# Mutations in a nanobody modelled against an FeS cluster biogenesis domain-containing protein

The starting design, a nanobody (VHH) of 119 residues, had no reliably predicted position on its target, an FeS cluster biogenesis domain-containing protein. All structures and binding outcomes described here were computed, not measured.

Target sequence: MELHISSLAKERLKKSLGDQPGYFKLFYDTEGCGCNGIIVILIVDQPEQFDVEIDSNLFPFLVDPKQQHNLDESMKLDAEENYPAYKLSSDSNSFGSNIRVRDIRGSKTTTDESSSCLLS

Starting nanobody sequence: EVQLVESGGGLVQPGGSLRLSCAASGFTGKLGPMSWVRQAPGKGLEWVATIGGSIPDADYVDSVKGRFTISRDNAKKSLYLQMNSLRAEDTAVYYCAKAAYPGLPPDYRGQGTLVTVSS

Structure prediction before any mutation:
Amino acid sequence: MELHISSLAKERLKKSLGDQPGYFKLFYDTEGCGCNGIIVILIVDQPEQFDVEIDSNLFPFLVDPKQQHNLDESMKLDAEENYPAYKLSSDSNSFGSNIRVRDIRGSKTTTDESSSCLLS
Amino acid sequence: EVQLVESGGGLVQPGGSLRLSCAASGFTGKLGPMSWVRQAPGKGLEWVATIGGSIPDADYVDSVKGRFTISRDNAKKSLYLQMNSLRAEDTAVYYCAKAAYPGLPPDYRGQGTLVTVSS
Repeated sequence: MELHISSLAKERLKKSLGDQPGYFKLFYDTEGCGCNGIIVILIVDQPEQFDVEIDSNLFPFLVDPKQQHNLDESMKLDAEENYPAYKLSSDSNSFGSNIRVRDIRGSKTTTDESSSCLLS
Repeated sequence: EVQLVESGGGLVQPGGSLRLSCAASGFTGKLGPMSWVRQAPGKGLEWVATIGGSIPDADYVDSVKGRFTISRDNAKKSLYLQMNSLRAEDTAVYYCAKAAYPGLPPDYRGQGTLVTVSS
């Protein structure tokens, strides 16, 4: 399983990571309000016990193997030029557009986003 | 288990060149992205360069762009760093690493090879 990260996406991901340690993770969130099923890019402090690495041309991405079935063996991650969003696709599928980065390093984010079950 | 062995370090005058090599063994699949990191005396680890696995794009820290070239030979399971126009501030122990991300401590690295740039 591999992920081709575009040049613009590389630059944007570097900025989101900043100077602090962290790992990128693809997360298919089906547990929110109404189980609307969206992909987000998480930045986490460390891998979960069962996380699998996706090979890439720069940043390895983590994924829960239970969610791996929703993805393809070869994918690309593109950044939108005019706003802070990403698109994940393969030759045969689109896995999402308007994908956002959510930095959860340092603590569980339970107040700004989860008190109303709303992802923004 | 993965083993990484660096070589090619030494003493060189400012403006000189060195070519570092890294031999990788003991892995059972694609090696993936590989990096060179360095540690100057009394400093923490600094990321130098990364070359991608499946798409071997190269990325460099700004201070070495135009002077250093990272490359790999997947058939030989080897990683290289060509260092030109060396400066005193390049003096460090250089490590070949299988890193999850540039700028983070690597999951695996070798013993390192010392590069000393001094007149």

Residues are numbered sequentially along each chain, not by an antibody scheme. Each mutant was made from the reference, the best nanobody up to that point.

## 1. Positions 32, 53 and 107

Mutating glycine 32 to phenylalanine, glycine 53 to lysine and aspartate 107 to isoleucine sent computed binding down. The sites lay in the binding loops CDR1, CDR2 and CDR3, respectively. Neither design could be placed reliably, so contacts offered no explanation. The starting design remained the reference.

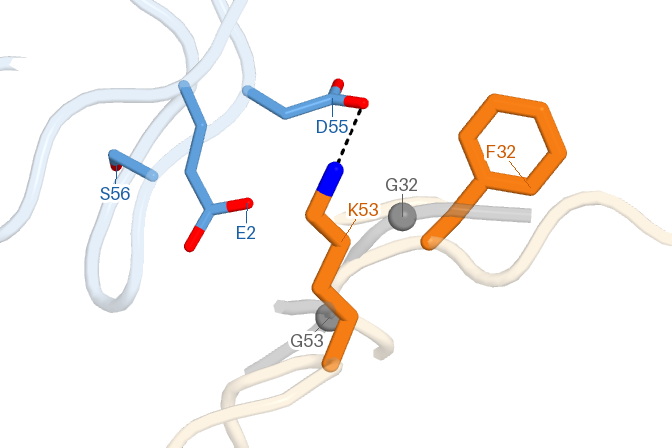
Glycine 53 to lysine and glycine 32 to phenylalanine near target Glu2, Asp55 and Ser56, with old side chains gray, new ones orange and target residues blue. The close-ups each come from a single predicted structure, whose polar contacts are dashed; a bond that most other predictions lack is treated as absent in the text.

## 2. Positions 103, 106 and 107

With glycine 103 to asparagine, proline 106 to leucine and aspartate 107 to leucine, all in CDR3, computed binding went up sharply. The nanobody now adopted a defined pose. Its Leu107 rested against target Tyr23 and Pro47, Leu106 grazed Tyr23, and Asn103 lightly touched the target loop from Gly18 to Gly22. Replacing a carboxylate with a hydrocarbon plausibly suited the tyrosine and proline rings, although no mutation was tested alone. This mutant became the reference.

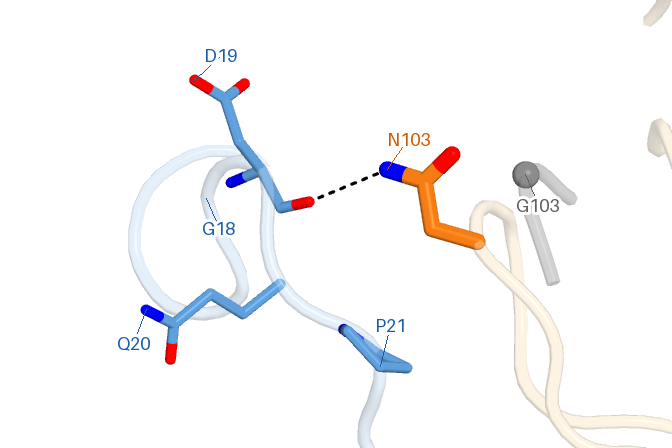
Glycine 103 to asparagine beside target Gly18, Asp19, Gln20 and Pro21.

## 3. Position 33

Proline 33 to alanine, in CDR1, brought computed binding down steeply. The proline had nestled against target Asp55, Ser56, Leu58 and Pro60, whereas the mutant had no dependable pose. Alanine may have been too small to fill this site, or too flexible to hold the loop in shape.

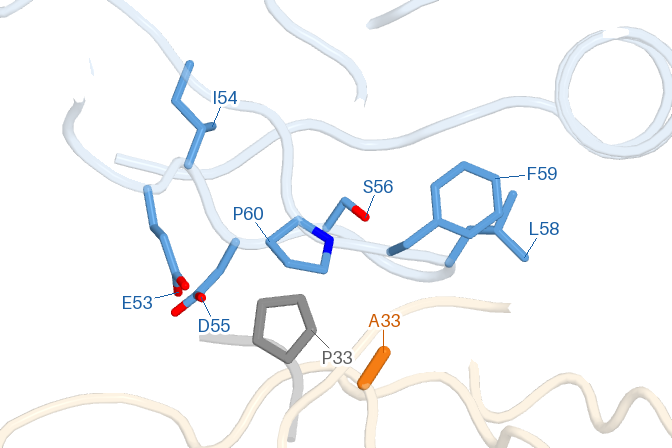
Proline 33 to alanine, with target residues including Asp55, Ser56, Leu58 and Pro60.

## 4. Positions 59, 101 and 103

Aspartate 59 to phenylalanine, tyrosine 101 to tryptophan and asparagine 103 to arginine together drove computed binding far down. In the reference, target Lys14 had formed a salt bridge with nanobody Asp59 and a hydrogen bond with nanobody Tyr101, which also lay against target Phe59. The mutant could not be placed with confidence. Removing the lysine's polar partners may have contributed, as may the added bulk.

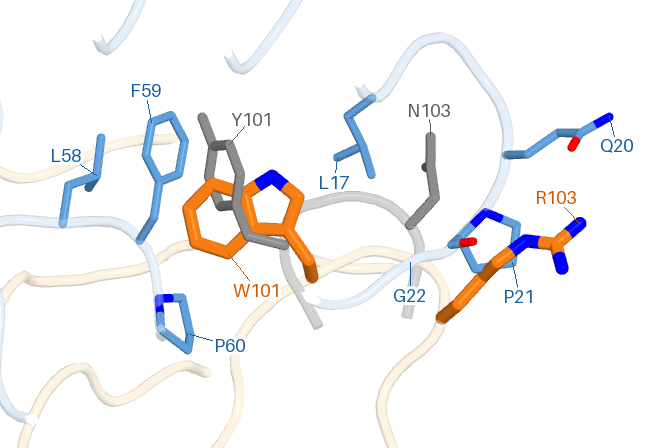
Tyrosine 101 to tryptophan and asparagine 103 to arginine, overlaid on the reference pose near target Leu17, Gln20, Phe59 and Pro60.

## 5. Position 99

Alanine 99 to glycine left computed binding about the same. Either residue at this CDR3 site only brushed target Pro60, suggesting that the methyl group contributed little. Mutant 2 remained the reference.

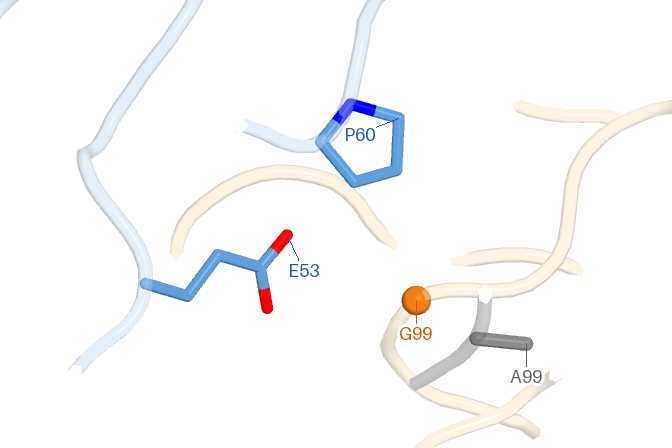
Alanine 99 to glycine near target Glu53 and Pro60.

## 6. Positions 57, 59 and 98

After mutation of aspartate 57 to arginine, aspartate 59 to glutamate and lysine 98 to arginine, computed binding went down markedly. The original residues had formed salt bridges with target Lys10, Lys14 and Glu53, respectively, and nanobody Asp57 had also hydrogen-bonded to target Asn57. No reliable pose remained. Reversing the charge opposite Lys10 was a likely cause, but the other mutations, while preserving charge, could have disturbed salt-bridge geometry.

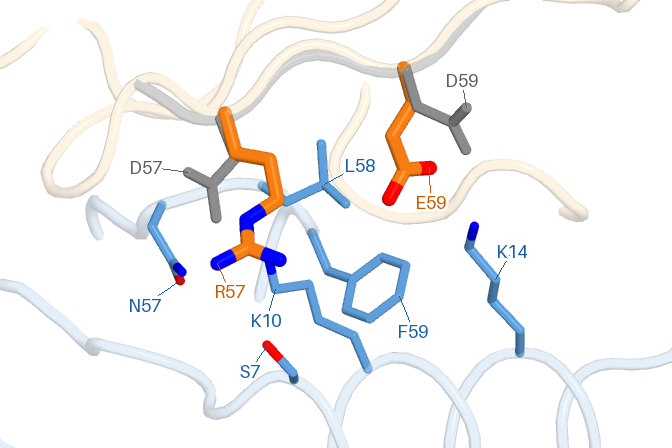
Aspartate 57 to arginine and aspartate 59 to glutamate, overlaid on the reference pose near target Lys10, Lys14 and Asn57.

## 7. Positions 30, 56 and 98

This mutant combined lysine 30 to arginine, proline 56 to tyrosine and lysine 98 to arginine, and its computed binding went far down. Nanobody Lys30 and Lys98 had paired with target Glu2 and Glu53, while Pro56 had only skimmed target Asn57. The mutant's placement was uncertain. Conserving charge was not enough in this combination, though the effects of the broader arginines and the bulky tyrosine could not be separated.

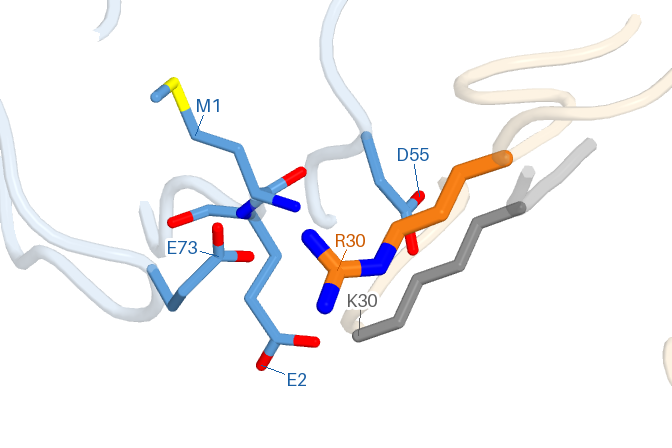
Lysine 30 to arginine, overlaid on the reference pose near target Met1, Glu2, Asp55 and Glu73.

## 8. Positions 30, 33 and 56

Lysine 30 to serine, proline 33 to valine and proline 56 to valine moved computed binding down. Ser30 lost the salt bridge to target Glu2 and scarcely reached Asp55. Val33 retained packing against target Ser56, Leu58 and Pro60 but not Asp55, and Val56 made no consistent contact. A backbone hydrogen bond with target Asn57 shifted from nanobody Asp57 to Gly52. The missing salt bridge was a plausible, though not isolated, cause.

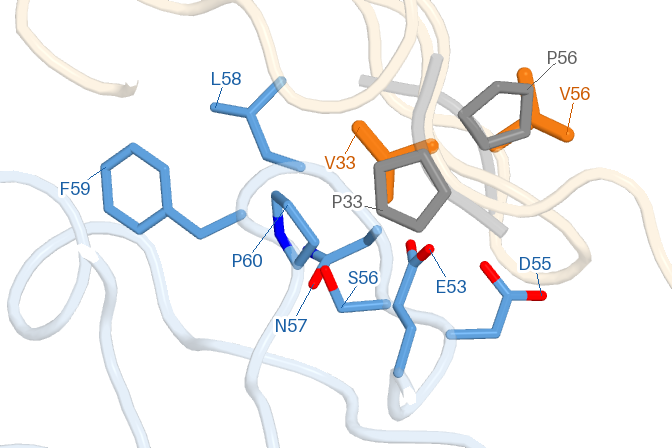
Proline 33 to valine and proline 56 to valine near target Asp55, Ser56, Asn57, Leu58 and Pro60.

## 9. Position 104

On changing leucine 104 to isoleucine, computed binding went up substantially. The leucine in CDR3 had made no persistent contact, but isoleucine settled against target Leu17, Tyr23, Phe24, Phe59 and Pro60. Nanobody Ser54 and Tyr101 also gained packing against target Glu2 and Pro60, respectively.

Because leucine and isoleucine are isomers, the gain probably came from shape. Branching nearer the backbone may have positioned the side chain and its loop to fit this hydrophobic patch. This mutant became the reference.

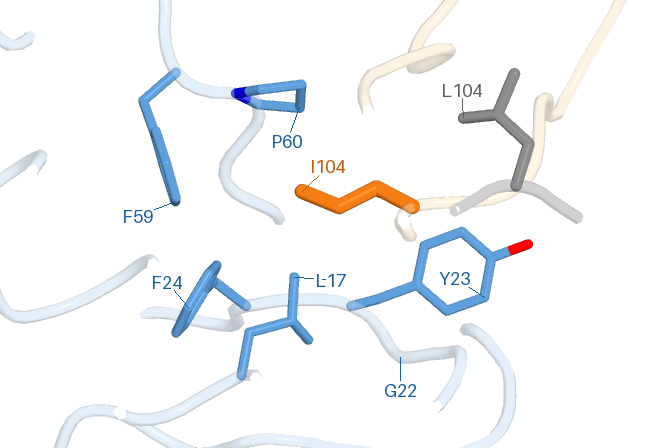
Leucine 104 to isoleucine among target Leu17, Tyr23, Phe24, Phe59 and Pro60.

## 10. Position 99

With alanine 99 to serine, computed binding was essentially unchanged. The new hydroxyl hydrogen-bonded to target Glu53, which alanine had only grazed, while nanobody Ser54 lost its packing against target Glu2. Such a bond may do little more than replace bonds to water. The serine was not carried forward.

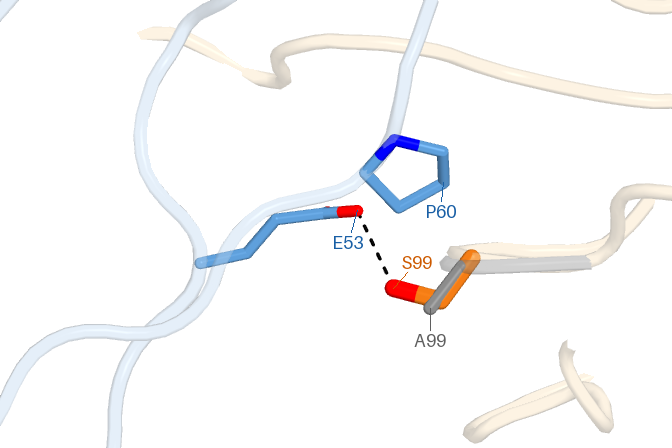
Alanine 99 to serine near target Glu53 and Pro60.

## 11. Positions 103, 104 and 107

Asparagine 103 to glycine, isoleucine 104 to alanine and leucine 107 to glutamate took computed binding down heavily. In the reference, Asn103 had packed against target Leu17 and Asp19 and hydrogen-bonded to the backbone of Gly18 and Gly22; glycine merely brushed target Pro21. Ala104 kept only a faint contact with target Tyr23. Glu107 gave up packing against target Tyr23 and Pro47 and brought negative charge near target Glu53. Lost packing and charge repulsion probably acted together.

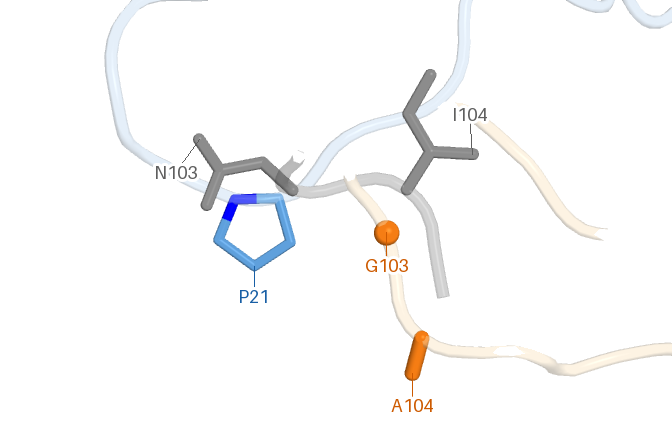
Isoleucine 104 to alanine and asparagine 103 to glycine near target Pro21, with the reference nanobody overlaid on the mutant's pose.

## 12. Positions 55, 58 and 106

When isoleucine 55 to asparagine, alanine 58 to glycine and leucine 106 to isoleucine were combined, computed binding went down a long way. Ile55 in CDR2 had lain against target His4 and Asn57, whereas asparagine hardly reached the latter. Nanobody position 58 kept its marginal contact with target Leu58, and position 106 lost its light touch on target Tyr23.

Elsewhere, nanobody Asp57 and Tyr101 lost packing against target Asn57 and Pro60, and the backbone of nanobody Pro105 lost its hydrogen bond to Tyr23. This suggested a loosening of both CDR2 and CDR3.

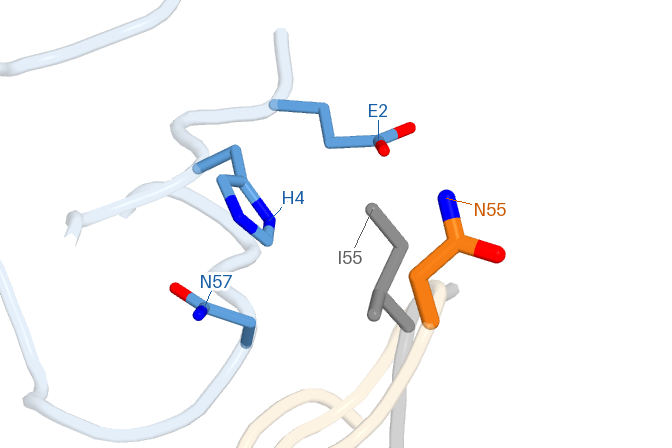
Isoleucine 55 to asparagine near target Glu2, His4 and Asn57.

## 13. Position 32

Glycine 32 to alanine sent computed binding sharply down. This CDR1 glycine had only lightly touched target Ile54 and Asp55, yet adding a methyl group left no trustworthy pose. Those contacts alone did not explain the loss. The site may lack room for a side chain, or require a backbone conformation that favors glycine.

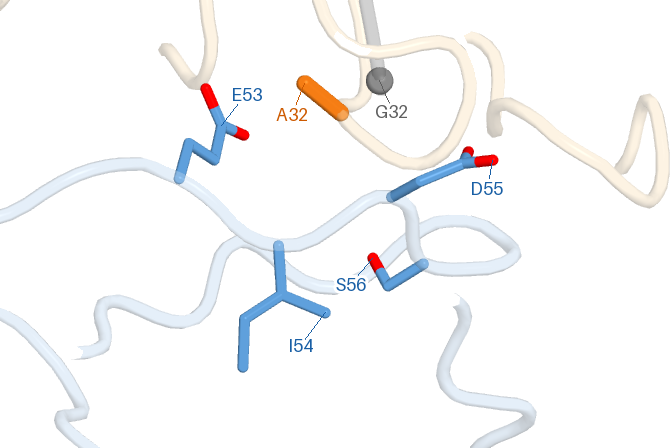
Glycine 32 to alanine, overlaid on the reference pose beside target Glu53, Ile54, Asp55 and Ser56.

## 14. Positions 53, 101 and 104

For glycine 53 to glutamate, tyrosine 101 to arginine and isoleucine 104 to valine, computed binding went down by a wide margin. Nanobody Gly53 had shared a backbone hydrogen bond with target Ser56, Tyr101 had covered target Lys14, Leu58, Phe59 and Pro60, and Ile104 had occupied the hydrophobic patch. The mutant had no well-defined pose. Crowding at position 53, a charge replacing the aromatic ring and the shorter valine could each have contributed.

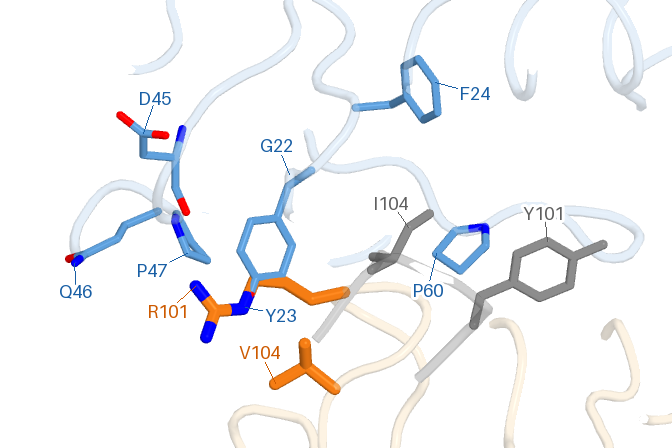
Tyrosine 101 to arginine and isoleucine 104 to valine, overlaid on the reference pose with target Tyr23, Phe24, Pro47 and Pro60.

## 15. Positions 105, 106 and 107

Proline 105 to glutamate, leucine 106 to tyrosine and leucine 107 to phenylalanine pushed computed binding far down. Glu105 kept the backbone hydrogen bond to target Tyr23 but lost proline's packing against target Pro21 and Tyr23. Tyr106 still only grazed Tyr23, and Phe107 lay against it but no longer against target Pro47. Nanobody Tyr101 and Ile104 also lost packing against target Pro60. The larger rings added no contacts, and removing proline may have relaxed a useful CDR3 shape.

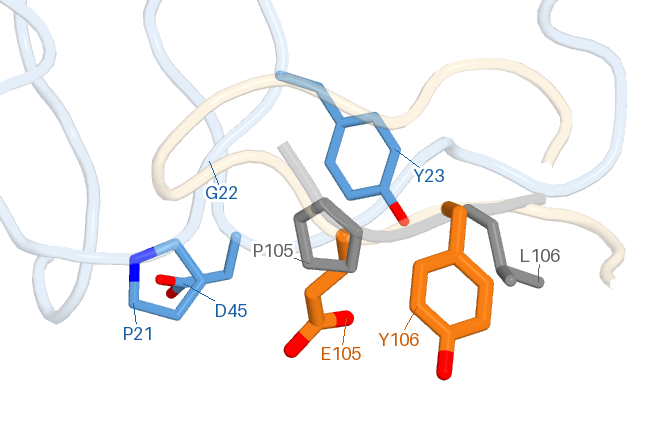
Proline 105 to glutamate and leucine 106 to tyrosine near target Pro21, Gly22, Tyr23 and Asp45.

## 16. Positions 33, 57 and 102

With proline 33 to valine, aspartate 57 to glutamate and proline 102 to arginine, computed binding went up. Val33 preserved packing against target Ser56 and Leu58 and added a backbone hydrogen bond to target Glu53, plausibly through the amide hydrogen that proline lacks. The longer Glu57 kept the contacts with target Asn57 and formed a salt bridge to target Lys10, which aspartate had made in mutant 2 but not in the current reference.

Pro102 had barely reached target Leu17, whereas arginine lay against target Lys14 despite their like charges. Elsewhere, the nanobody gained packing against target Gln20 and Pro60 and lost some contacts with Asp55 and Asn57. No single mutation could be credited, and all were kept.

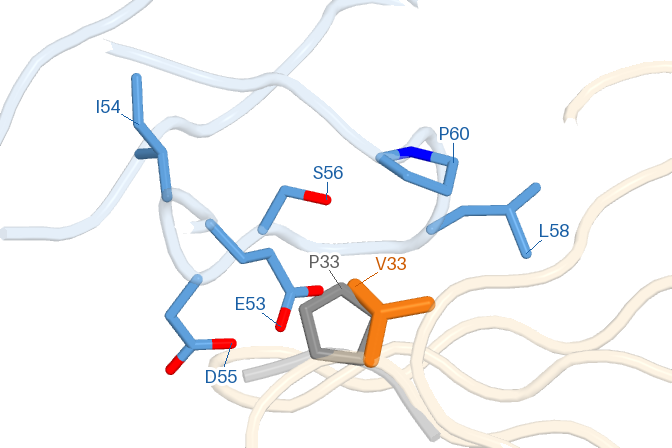
Proline 33 to valine near target Glu53, Ser56, Leu58 and Pro60.

## The final design and what the target favored

Mutant 16 was the best design overall, with a confidently predicted interface and computed binding far above that of the start. It carried the new residues Val33, Glu57, Arg102, Asn103, Ile104, Leu106 and Leu107.

Final nanobody sequence: EVQLVESGGGLVQPGGSLRLSCAASGFTGKLGVMSWVRQAPGKGLEWVATIGGSIPEADYVDSVKGRFTISRDNAKKSLYLQMNSLRAEDTAVYYCAKAAYRNIPLLYRGQGTLVTVSS

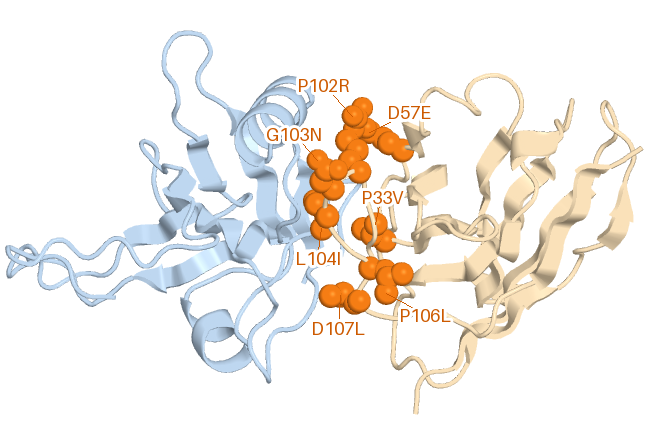
The final complex, with the target pale blue, the nanobody pale orange and side chains that differ from the start as orange spheres.

The predictions favored a closely fitted, largely hydrophobic CDR3. The clearest preference was for isoleucine at nanobody position 104, against target Leu17, Tyr23, Phe24, Phe59 and Pro60. Evidence from combined mutations supported tyrosine at 101 over target Lys14 and Leu58 to Pro60, asparagine at 103 bonding to the backbone of target Gly18, and proline at 105 and leucine at 107 against target Tyr23.

Along target Glu53 to Pro60, the models favored glycine at nanobody position 32, proline or valine at 33 and, less certainly, glycine at 53 and isoleucine at 55. Complementary charges completed the interface, with nanobody Lys30, Glu57 and Lys98 opposite target Glu2, Lys10 and Glu53. Nanobody position 99 accepted alanine, glycine or serine.

The predictions argued most directly against alanine at nanobody positions 32 and 33. Combined mutants also cautioned against shrinking Ile104, placing an acid at 105 or 107, and removing or reversing the charges that formed salt bridges.